Interviewer: The target is the cell division protein BolA from a Gammaproteobacteria bacterium: MSPSDIEDLLTSELTGCKIKIEGGDGKFNLSIIGDVFEGLNAVKRQKMIYKILNAQIQSGAIHAVTMQLQTVAESGA

The starting antibody Fv is: VH: EVQLVESGGGLVQPGGSLRLSCAASGFTLSSSHMHWVRQAPGKGLEWVARIIPLQGSTRYADSVKGRFTISADTSKNTAYLQMNSLRAEDTAVYYCARAIDRGIGSIYILGYWGQGTLVTVSS VL: DIQMTQSPSSLSASVGDRVTITCRASQDISRLGRNRLAWYQQKPGKAPKLLIYWASSLQSGVPSRFSGSGSGTDFTLTISSLQPEDFATYYCQQSYSIPLTFGQGTKVEIK

Predicted starting complex, target first:
Amino acid sequence: MSPSDIEDLLTSELTGCKIKIEGGDGKFNLSIIGDVFEGLNAVKRQKMIYKILNAQIQSGAIHAVTMQLQTVAESGA
Amino acid sequence: EVQLVESGGGLVQPGGSLRLSCAASGFTLSSSHMHWVRQAPGKGLEWVARIIPLQGSTRYADSVKGRFTISADTSKNTAYLQMNSLRAEDTAVYYCARAIDRGIGSIYILGYWGQGTLVTVSS
Amino acid sequence: DIQMTQSPSSLSASVGDRVTITCRASQDISRLGRNRLAWYQQKPGKAPKLLIYWASSLQSGVPSRFSGSGSGTDFTLTISSLQPEDFATYYCQQSYSIPLTFGQGTKVEIK
Repeated sequence: MSPSDIEDLLTSELTGCKIKIEGGDGKFNLSIIGDVFEGLNAVKRQKMIYKILNAQIQSGAIHAVTMQLQTVAESGA
Repeated sequence: EVQLVESGGGLVQPGGSLRLSCAASGFTLSSSHMHWVRQAPGKGLEWVARIIPLQGSTRYADSVKGRFTISADTSKNTAYLQMNSLRAEDTAVYYCARAIDRGIGSIYILGYWGQGTLVTVSS
Repeated sequence: DIQMTQSPSSLSASVGDRVTITCRASQDISRLGRNRLAWYQQKPGKAPKLLIYWASSLQSGVPSRFSGSGSGTDFTLTISSLQPEDFATYYCQQSYSIPLTFGQGTKVEIK
């Protein structure tokens, strides 16, 4: 599973986000900036992303994922 | 009111090029998901390409990959389809379309369409 | 790629008839509890018009005689009482993944 496959999946579900995916071989770093995260703590933000990626995590196409999940304000942009 | 107006269609020989424009009004292109969909005369609908201007992200159907380029100029609120190395099978009405905004899972639902512009590739 | 197959390819019906069009996807097109299927109407010389999204949600401004149902791979568009203005071609489209794919269309003719 490539970074662009993960981007397409996240893009199919998330509105108004800037998404940057790095990695390969089942290990990925996700940077997502968007106001969908407004009012959510870190745990709730991670759960939102895990729900979208659930099938890929359960199938083993994703072994490890690290996440930076920020609102626009938090990103300094 | 959301409006999309395509232009730039015409008659071109095989191997030629055309650039289609999609002028948008009533919404900000930079916050939208934009698509091109084509329809050959008397045939069904075929998705061609999409752009997410905020992301700078583009994707293409295999039938046009390497020949067509989708782009956006957010300062002009206009999307483009640059079509190179045109073939007879590219003959179609080309529509631009905007995804609806109903939150999660709605970005591939094409709620707003332009009137279309005809591209004819004929020798 | 997800193949979308519509049935029938065409039909003729009278004003007031109940019309049913089916659409089958080559795989399950549900995610996060929503069926990722849209229905469009296209009249001759016009652009497609969105009728239904997420299989059963009616787009704003669309008459309530249009309804959608189904889940997973099998979907249905129903026109409960056909009107003269419903003469058109109807397309299903999976909104699950790119490439976006459409059914081949169903032409509805009014007798």

Designer: Every structure and binding effect here, however plausible, is a computed prediction rather than a measurement.

Interviewer: Numbering sequentially along the heavy (H:) and light (L:) chains, does the candidate with H:arginine 59 to tyrosine, H:glycine 103 to leucine and H:glycine 105 to threonine enhance binding?

Designer: No, it reduces predicted binding, and no reliable pose emerges. In the template, our best design so far, H:Arg59 in CDR-H2 forms salt bridges with the target's Glu7 and Asp8. Tyrosine lacks that charge, and larger residues may crowd CDR-H3, but the effects can't be separated.

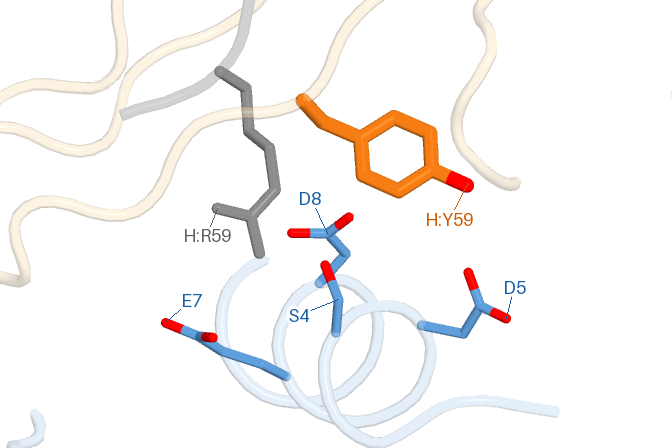
H:arginine 59 to tyrosine, old side chain gray and new orange, with the target's Ser4, Asp5, Glu7 and Asp8 in blue. Here and below, any dashes link polar atoms that lie close in one sampled model; only those that persist from model to model count as bonds in the text.

Interviewer: Should H:serine 57 to glycine, H:aspartate 101 to serine and L:leucine 32 to phenylalanine be avoided?

Designer: Together, yes; predicted binding drops. Glycine cannot make H:Ser57's hydrogen bond to the target's Glu7, and phenylalanine may fit poorly where L:Leu32, in CDR-L1, rests against the target's Glu13 and Lys51. Without a dependable pose, that remains conjecture.

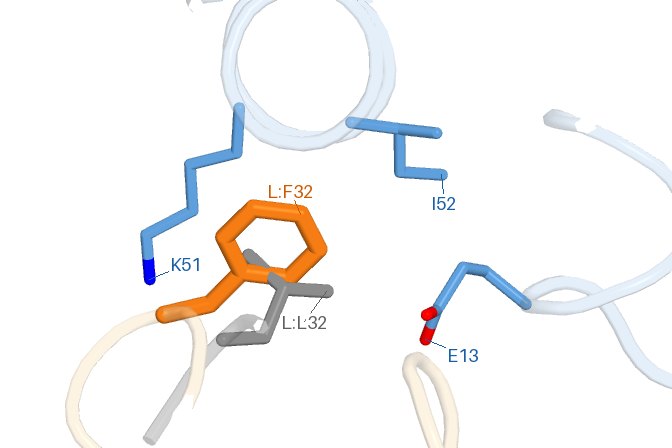
L:leucine 32 to phenylalanine, with the target's Glu13, Lys51 and Ile52.

Interviewer: If the template acquires H:histidine 33 to tyrosine and H:tyrosine 108 to leucine, which way would binding move?

Designer: Probably nowhere; the prediction stays flat. In CDR-H1, H:Tyr33 reaches the target's Thr15 and hydrogen-bonds to its Gly16 backbone, whereas histidine only grazed its Thr11. But H:Leu108 in CDR-H3 loosens contact with the target's Ser12, so gains and losses may cancel.

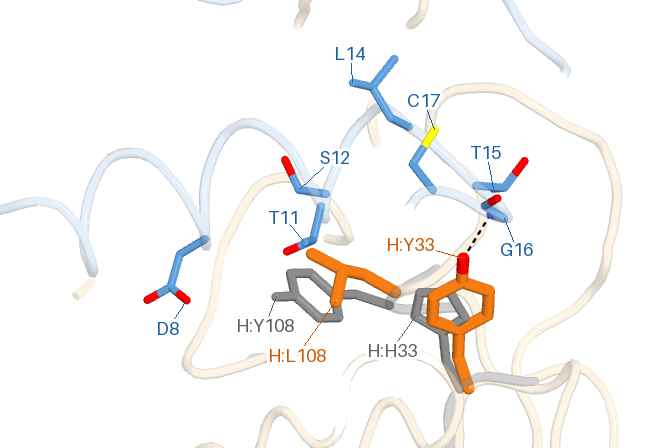
H:histidine 33 to tyrosine and H:tyrosine 108 to leucine, with target residues including Thr11, Ser12, Thr15 and Gly16.

Interviewer: What verdict would you give H:isoleucine 52 to phenylalanine, H:serine 57 to valine and H:glycine 103 to arginine?

Designer: Unfavourable; predicted binding goes down. H:Ile52 in CDR-H2 sits against the target's Thr11, where a ring may be too bulky, and valine cannot hydrogen-bond to the target's Glu7. The pose is too uncertain to identify a culprit.

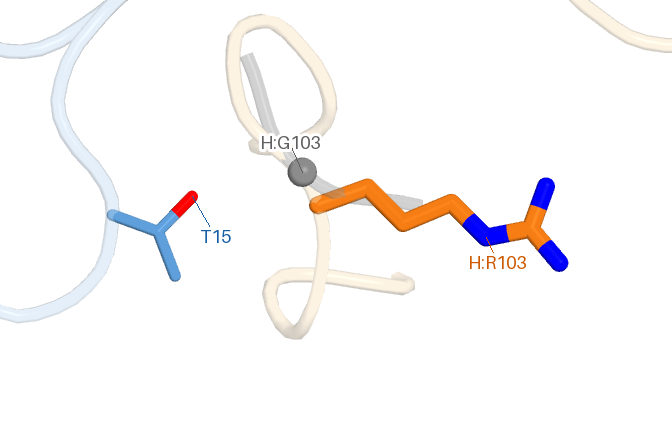
H:glycine 103 to arginine, with the target's Thr15.

Interviewer: Does H:isoleucine 107 to proline give better affinity than the template has?

Designer: Yes, far better predicted affinity, making it the new template. Isoleucine lay against the target's Thr11 and Ser12; proline lies along its Ser12, Glu13 and Leu14, where a helix ends. The H:Gly105 backbone now hydrogen-bonds to the target's Glu13, and H:His33 to its Leu14 backbone. A compact residue seems to let CDR-H3 settle closer, outweighing H:Arg50's lost salt bridge to the target's Asp8.

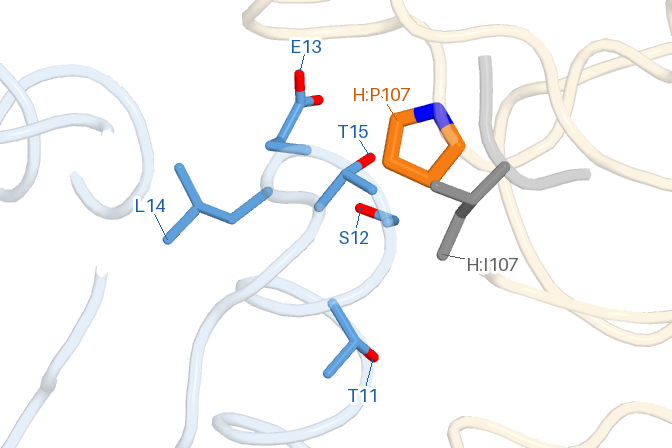
H:isoleucine 107 to proline, with the target's Thr11 through Thr15.

Interviewer: Does the candidate with H:glutamine 55 to tyrosine and L:serine 57 to threonine enhance binding?

Designer: Yes, it enhances predicted binding, and both carry forward. In CDR-H2, H:Gln55 contacted the target's Ile19 and hydrogen-bonded to its backbone. Tyrosine spreads across the target's Glu7, Cys17, Lys18 and Ile19, and hydrogen-bonds to that glutamate. The CDR-L2 position makes no lasting contact either way, so tyrosine is the likelier contributor, though it isn't isolated.

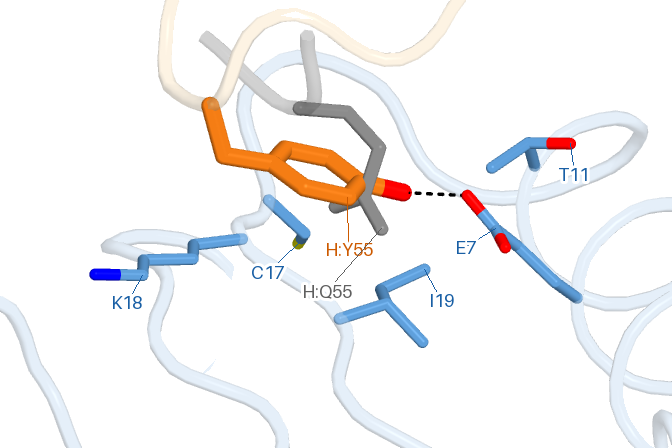
H:glutamine 55 to tyrosine, with the target's Glu7, Thr11, Cys17, Lys18 and Ile19.

Interviewer: Should H:serine 31 to glycine, H:serine 57 to lysine and H:isoleucine 100 to aspartate be avoided?

Designer: No, they boost predicted binding, and all join the template. H:Lys57 turns serine's hydrogen bond with the target's Glu7 into a salt bridge, suiting this acidic helix. The other replacements, in CDR-H1 and CDR-H3, still only skim the target, while H:His33 gains hydrogen bonds to the backbone of the target's Thr11 and Gly16. The credit belongs to the set.

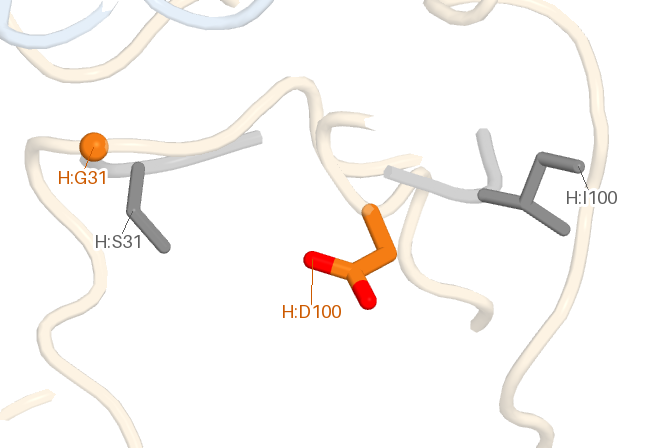
H:serine 31 to glycine and H:isoleucine 100 to aspartate, with no target residue near enough to draw.

Interviewer: Suppose the template takes H:tyrosine 55 to valine, H:glycine 103 to glutamate and H:tyrosine 108 to leucine. Where would binding go?

Designer: Sharply downward, the prediction says. Of tyrosine's contacts, H:Val55 keeps only the target's Lys18, losing the hydrogen bond to its Glu7. H:Glu103 finds no partner and may be repelled by the target's Glu13. H:Leu108 still meets the target's Ser12 and was tolerated earlier, so I suspect the other two.

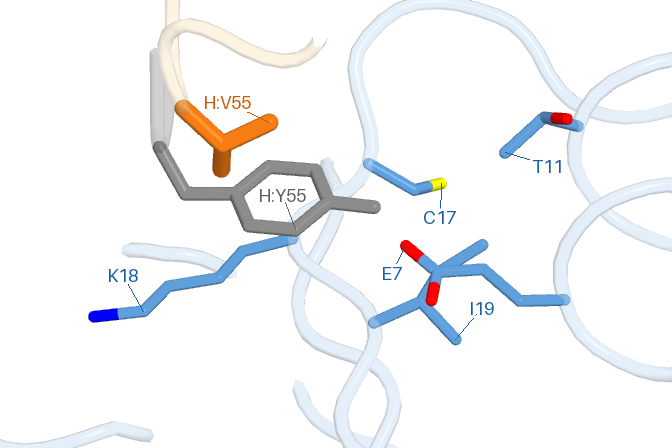
H:tyrosine 55 to valine, with the target's Glu7, Thr11, Cys17, Lys18 and Ile19.

Interviewer: What is your verdict on H:glycine 31 to serine, H:isoleucine 52 to lysine and H:aspartate 101 to glycine?

Designer: Strongly unfavourable; predicted binding falls steeply. H:Lys52 hydrogen-bonds to the target's Thr11 and Cys17 backbone, but loses isoleucine's contact with its Gly16. H:Gly101 gives up the target's Thr15, and H:Leu54 slips off the target's Cys17 and Lys18. New hydrogen bonds may not repay lost packing and a partly buried charge.

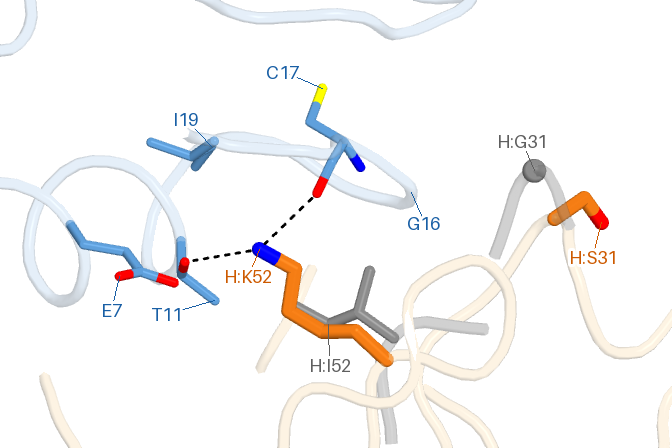
H:isoleucine 52 to lysine and H:glycine 31 to serine, with the target's Glu7, Thr11, Gly16, Cys17 and Ile19.

Interviewer: Do H:isoleucine 104 to valine and H:tyrosine 108 to asparagine improve on the template's affinity?

Designer: No, predicted affinity is about equal, so the template stays. H:Val104 in CDR-H3 loses the target's Glu13 but retains its hydrophobic Met48 and Ile52, perhaps the contacts that matter. H:Asn108 only brushes the target's Ser12, again suggesting that the ring is dispensable.

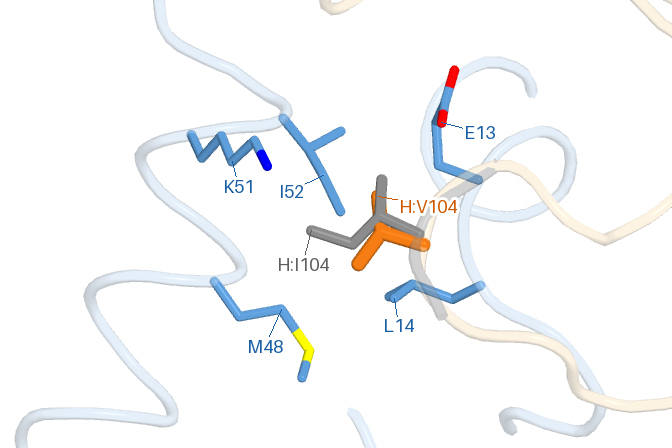
H:isoleucine 104 to valine, with the target's Glu13, Leu14, Met48, Lys51 and Ile52.

Interviewer: Does H:serine 32 to asparagine enhance binding?

Designer: No, predicted binding is unaltered. Either polar side chain leaves this CDR-H1 position at the fringe of the target's Thr15 and Gly16.

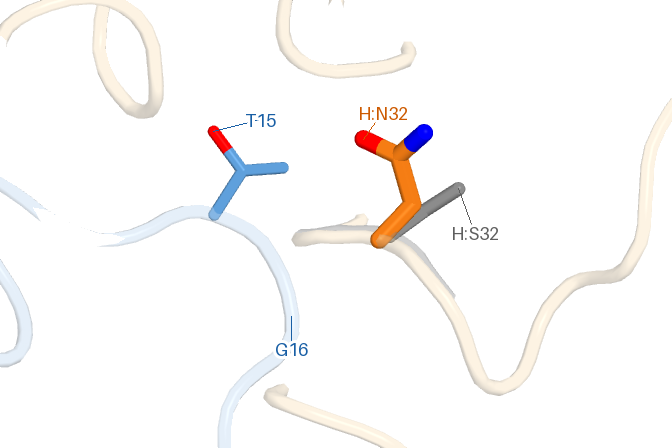
H:serine 32 to asparagine, with the target's Thr15 and Gly16.

Interviewer: Should H:proline 107 to leucine with H:tyrosine 108 to phenylalanine be avoided?

Designer: Yes, predicted binding drops heavily, leaving no trustworthy pose. Proline fitted along the target's Ser12 through Thr15, and leucine restores isoleucine-like bulk there. Since H:108 has tolerated larger changes, crowding at H:107 is the likelier cause.

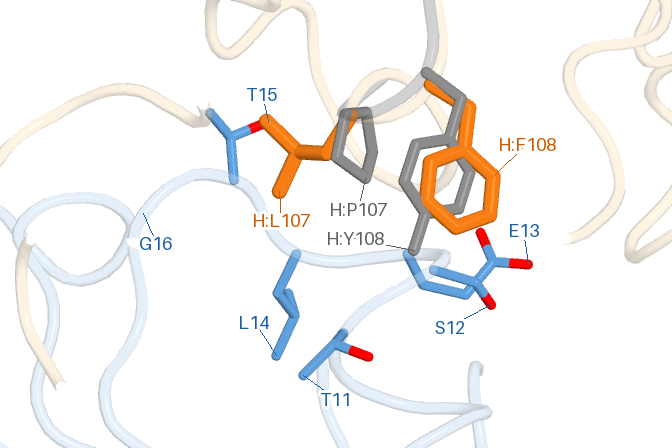
H:proline 107 to leucine and H:tyrosine 108 to phenylalanine, overlaid on the template's pose, with the target's Thr11 through Gly16.

Interviewer: If the template acquires H:arginine 50 to glutamate, which direction would binding move?

Designer: Far downward, most likely. H:Arg50 in CDR-H2 now only grazes the target's Thr11, so direct contact explains little. Glutamate makes no steady contact, and H:His33 loses its hold on the target's Thr11, Thr15 and Gly16. Reversing the charge near an acidic helix may unsettle the neighbouring residues.

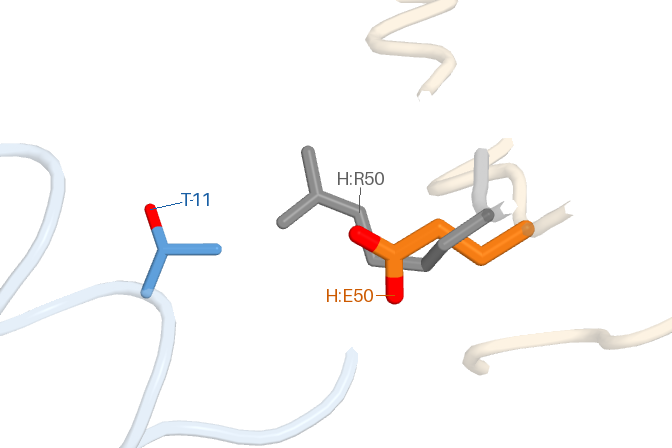
H:arginine 50 to glutamate, with the target's Thr11.

Interviewer: What verdict would you give H:proline 107 to alanine?

Designer: Neutral; predicted binding is flat, and proline stays. Alanine covers less of the target, but keeps contact with its Ser12 and makes a backbone hydrogen bond to its Thr15. Alongside isoleucine and leucine, this suggests that small size matters more than proline's rigidity.

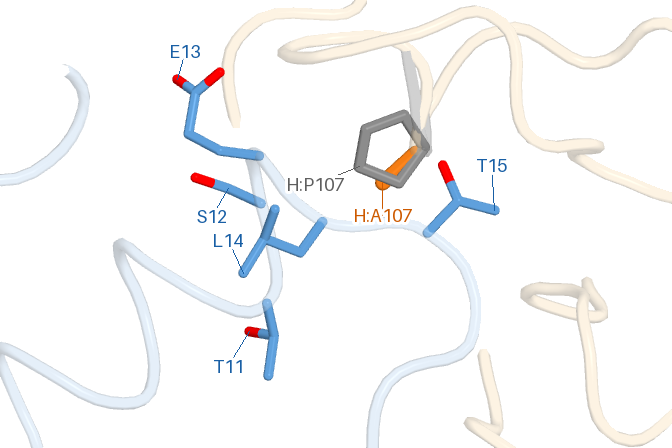
H:proline 107 to alanine, with the target's Thr11 through Thr15.

Interviewer: Does H:arginine 50 to phenylalanine give better affinity than the template has?

Designer: No, poorer predicted affinity. The ring presses more firmly on the target's Thr11, but H:Ile52 loses that residue and H:Tyr55 loses the target's Ile19. With neutral phenylalanine costing less than glutamate, positive charge may help here from a distance.

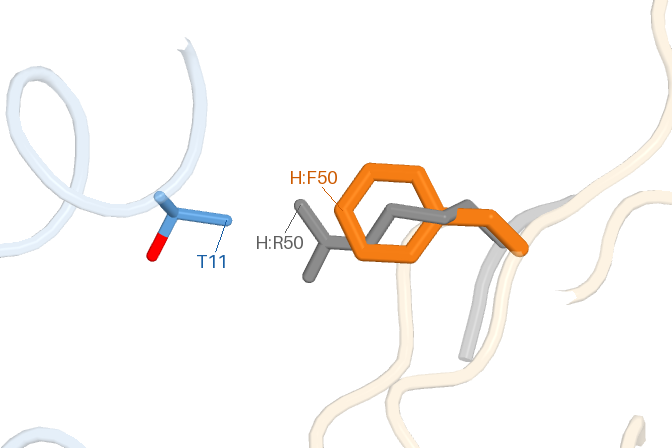
H:arginine 50 to phenylalanine, with the target's Thr11.

Interviewer: Does the candidate with L:leucine 32 to lysine and L:arginine 36 to tyrosine enhance binding?

Designer: No, it greatly reduces predicted binding. L:Leu32 rested on the target's Glu13 and Ile52; lysine merely skirts its Asn54 and like-charged Lys51. L:Tyr36, also in CDR-L1, trades arginine's salt bridge with the target's Glu13 for a hydrogen bond and packing. Either loss could contribute.

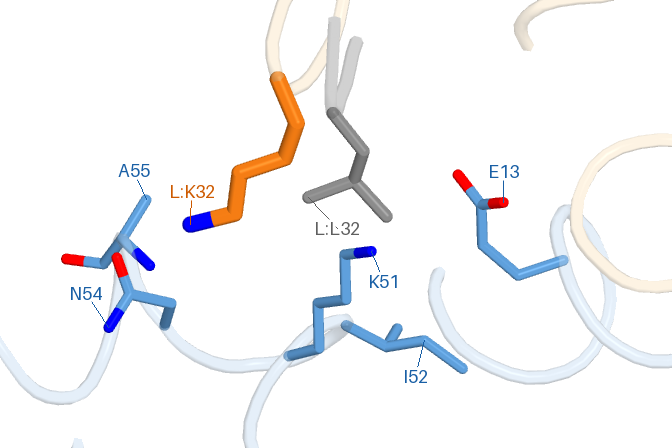
L:leucine 32 to lysine, with the target's Glu13, Lys51, Ile52, Asn54 and Ala55.

Interviewer: Which design comes out best?

Designer: The template carrying H:Gly31, H:Tyr55, H:Lys57, H:Asp100, H:Pro107 and L:Thr57, predicted to bind far better than the start: VH: EVQLVESGGGLVQPGGSLRLSCAASGFTLSGSHMHWVRQAPGKGLEWVARIIPLYGKTRYADSVKGRFTISADTSKNTAYLQMNSLRAEDTAVYYCARADDRGIGSPYILGYWGQGTLVTVSS VL: DIQMTQSPSSLSASVGDRVTITCRASQDISRLGRNRLAWYQQKPGKAPKLLIYWASTLQSGVPSRFSGSGSGTDFTLTISSLQPEDFATYYCQQSYSIPLTFGQGTKVEIK

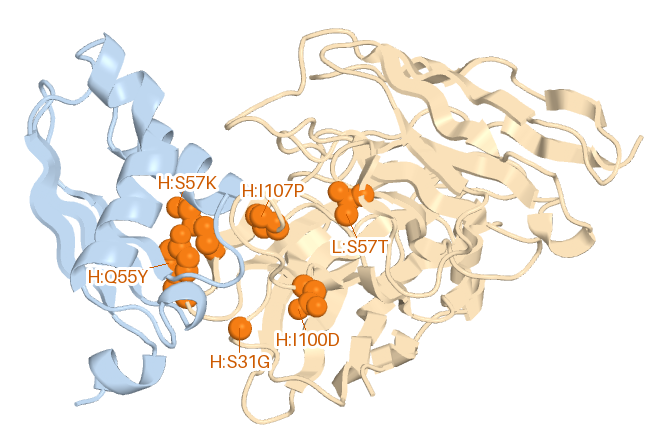
The final complex, target pale blue and binder pale orange, with side chains that differ from the start as orange spheres.

Interviewer: What does this target want from a binder?

Designer: The predictions favour positive charges facing its acidic helix: H:Lys57 at the target's Glu7, H:Arg59 at its Asp8, L:Arg31 and L:Arg36 at its Glu13, and H:Arg50 nearby. They favour proline or alanine at H:107, the clearest single gain coming from proline, with H:Gly105 and H:His33 hydrogen-bonding to the target's main chain. Tyrosine at H:55 covers the target's Cys17 to Ile19, while aliphatic side chains at H:52, H:54, H:104 and L:32 supply packing.

H:32 and H:108 look tolerant. The predictions argue against bulk at H:107 and glutamate or phenylalanine at H:50. Less certainly, since these replacements came in groups, they disfavour enlarging H:Gly103, shrinking H:Tyr55, and putting lysine or phenylalanine at H:52 or L:32.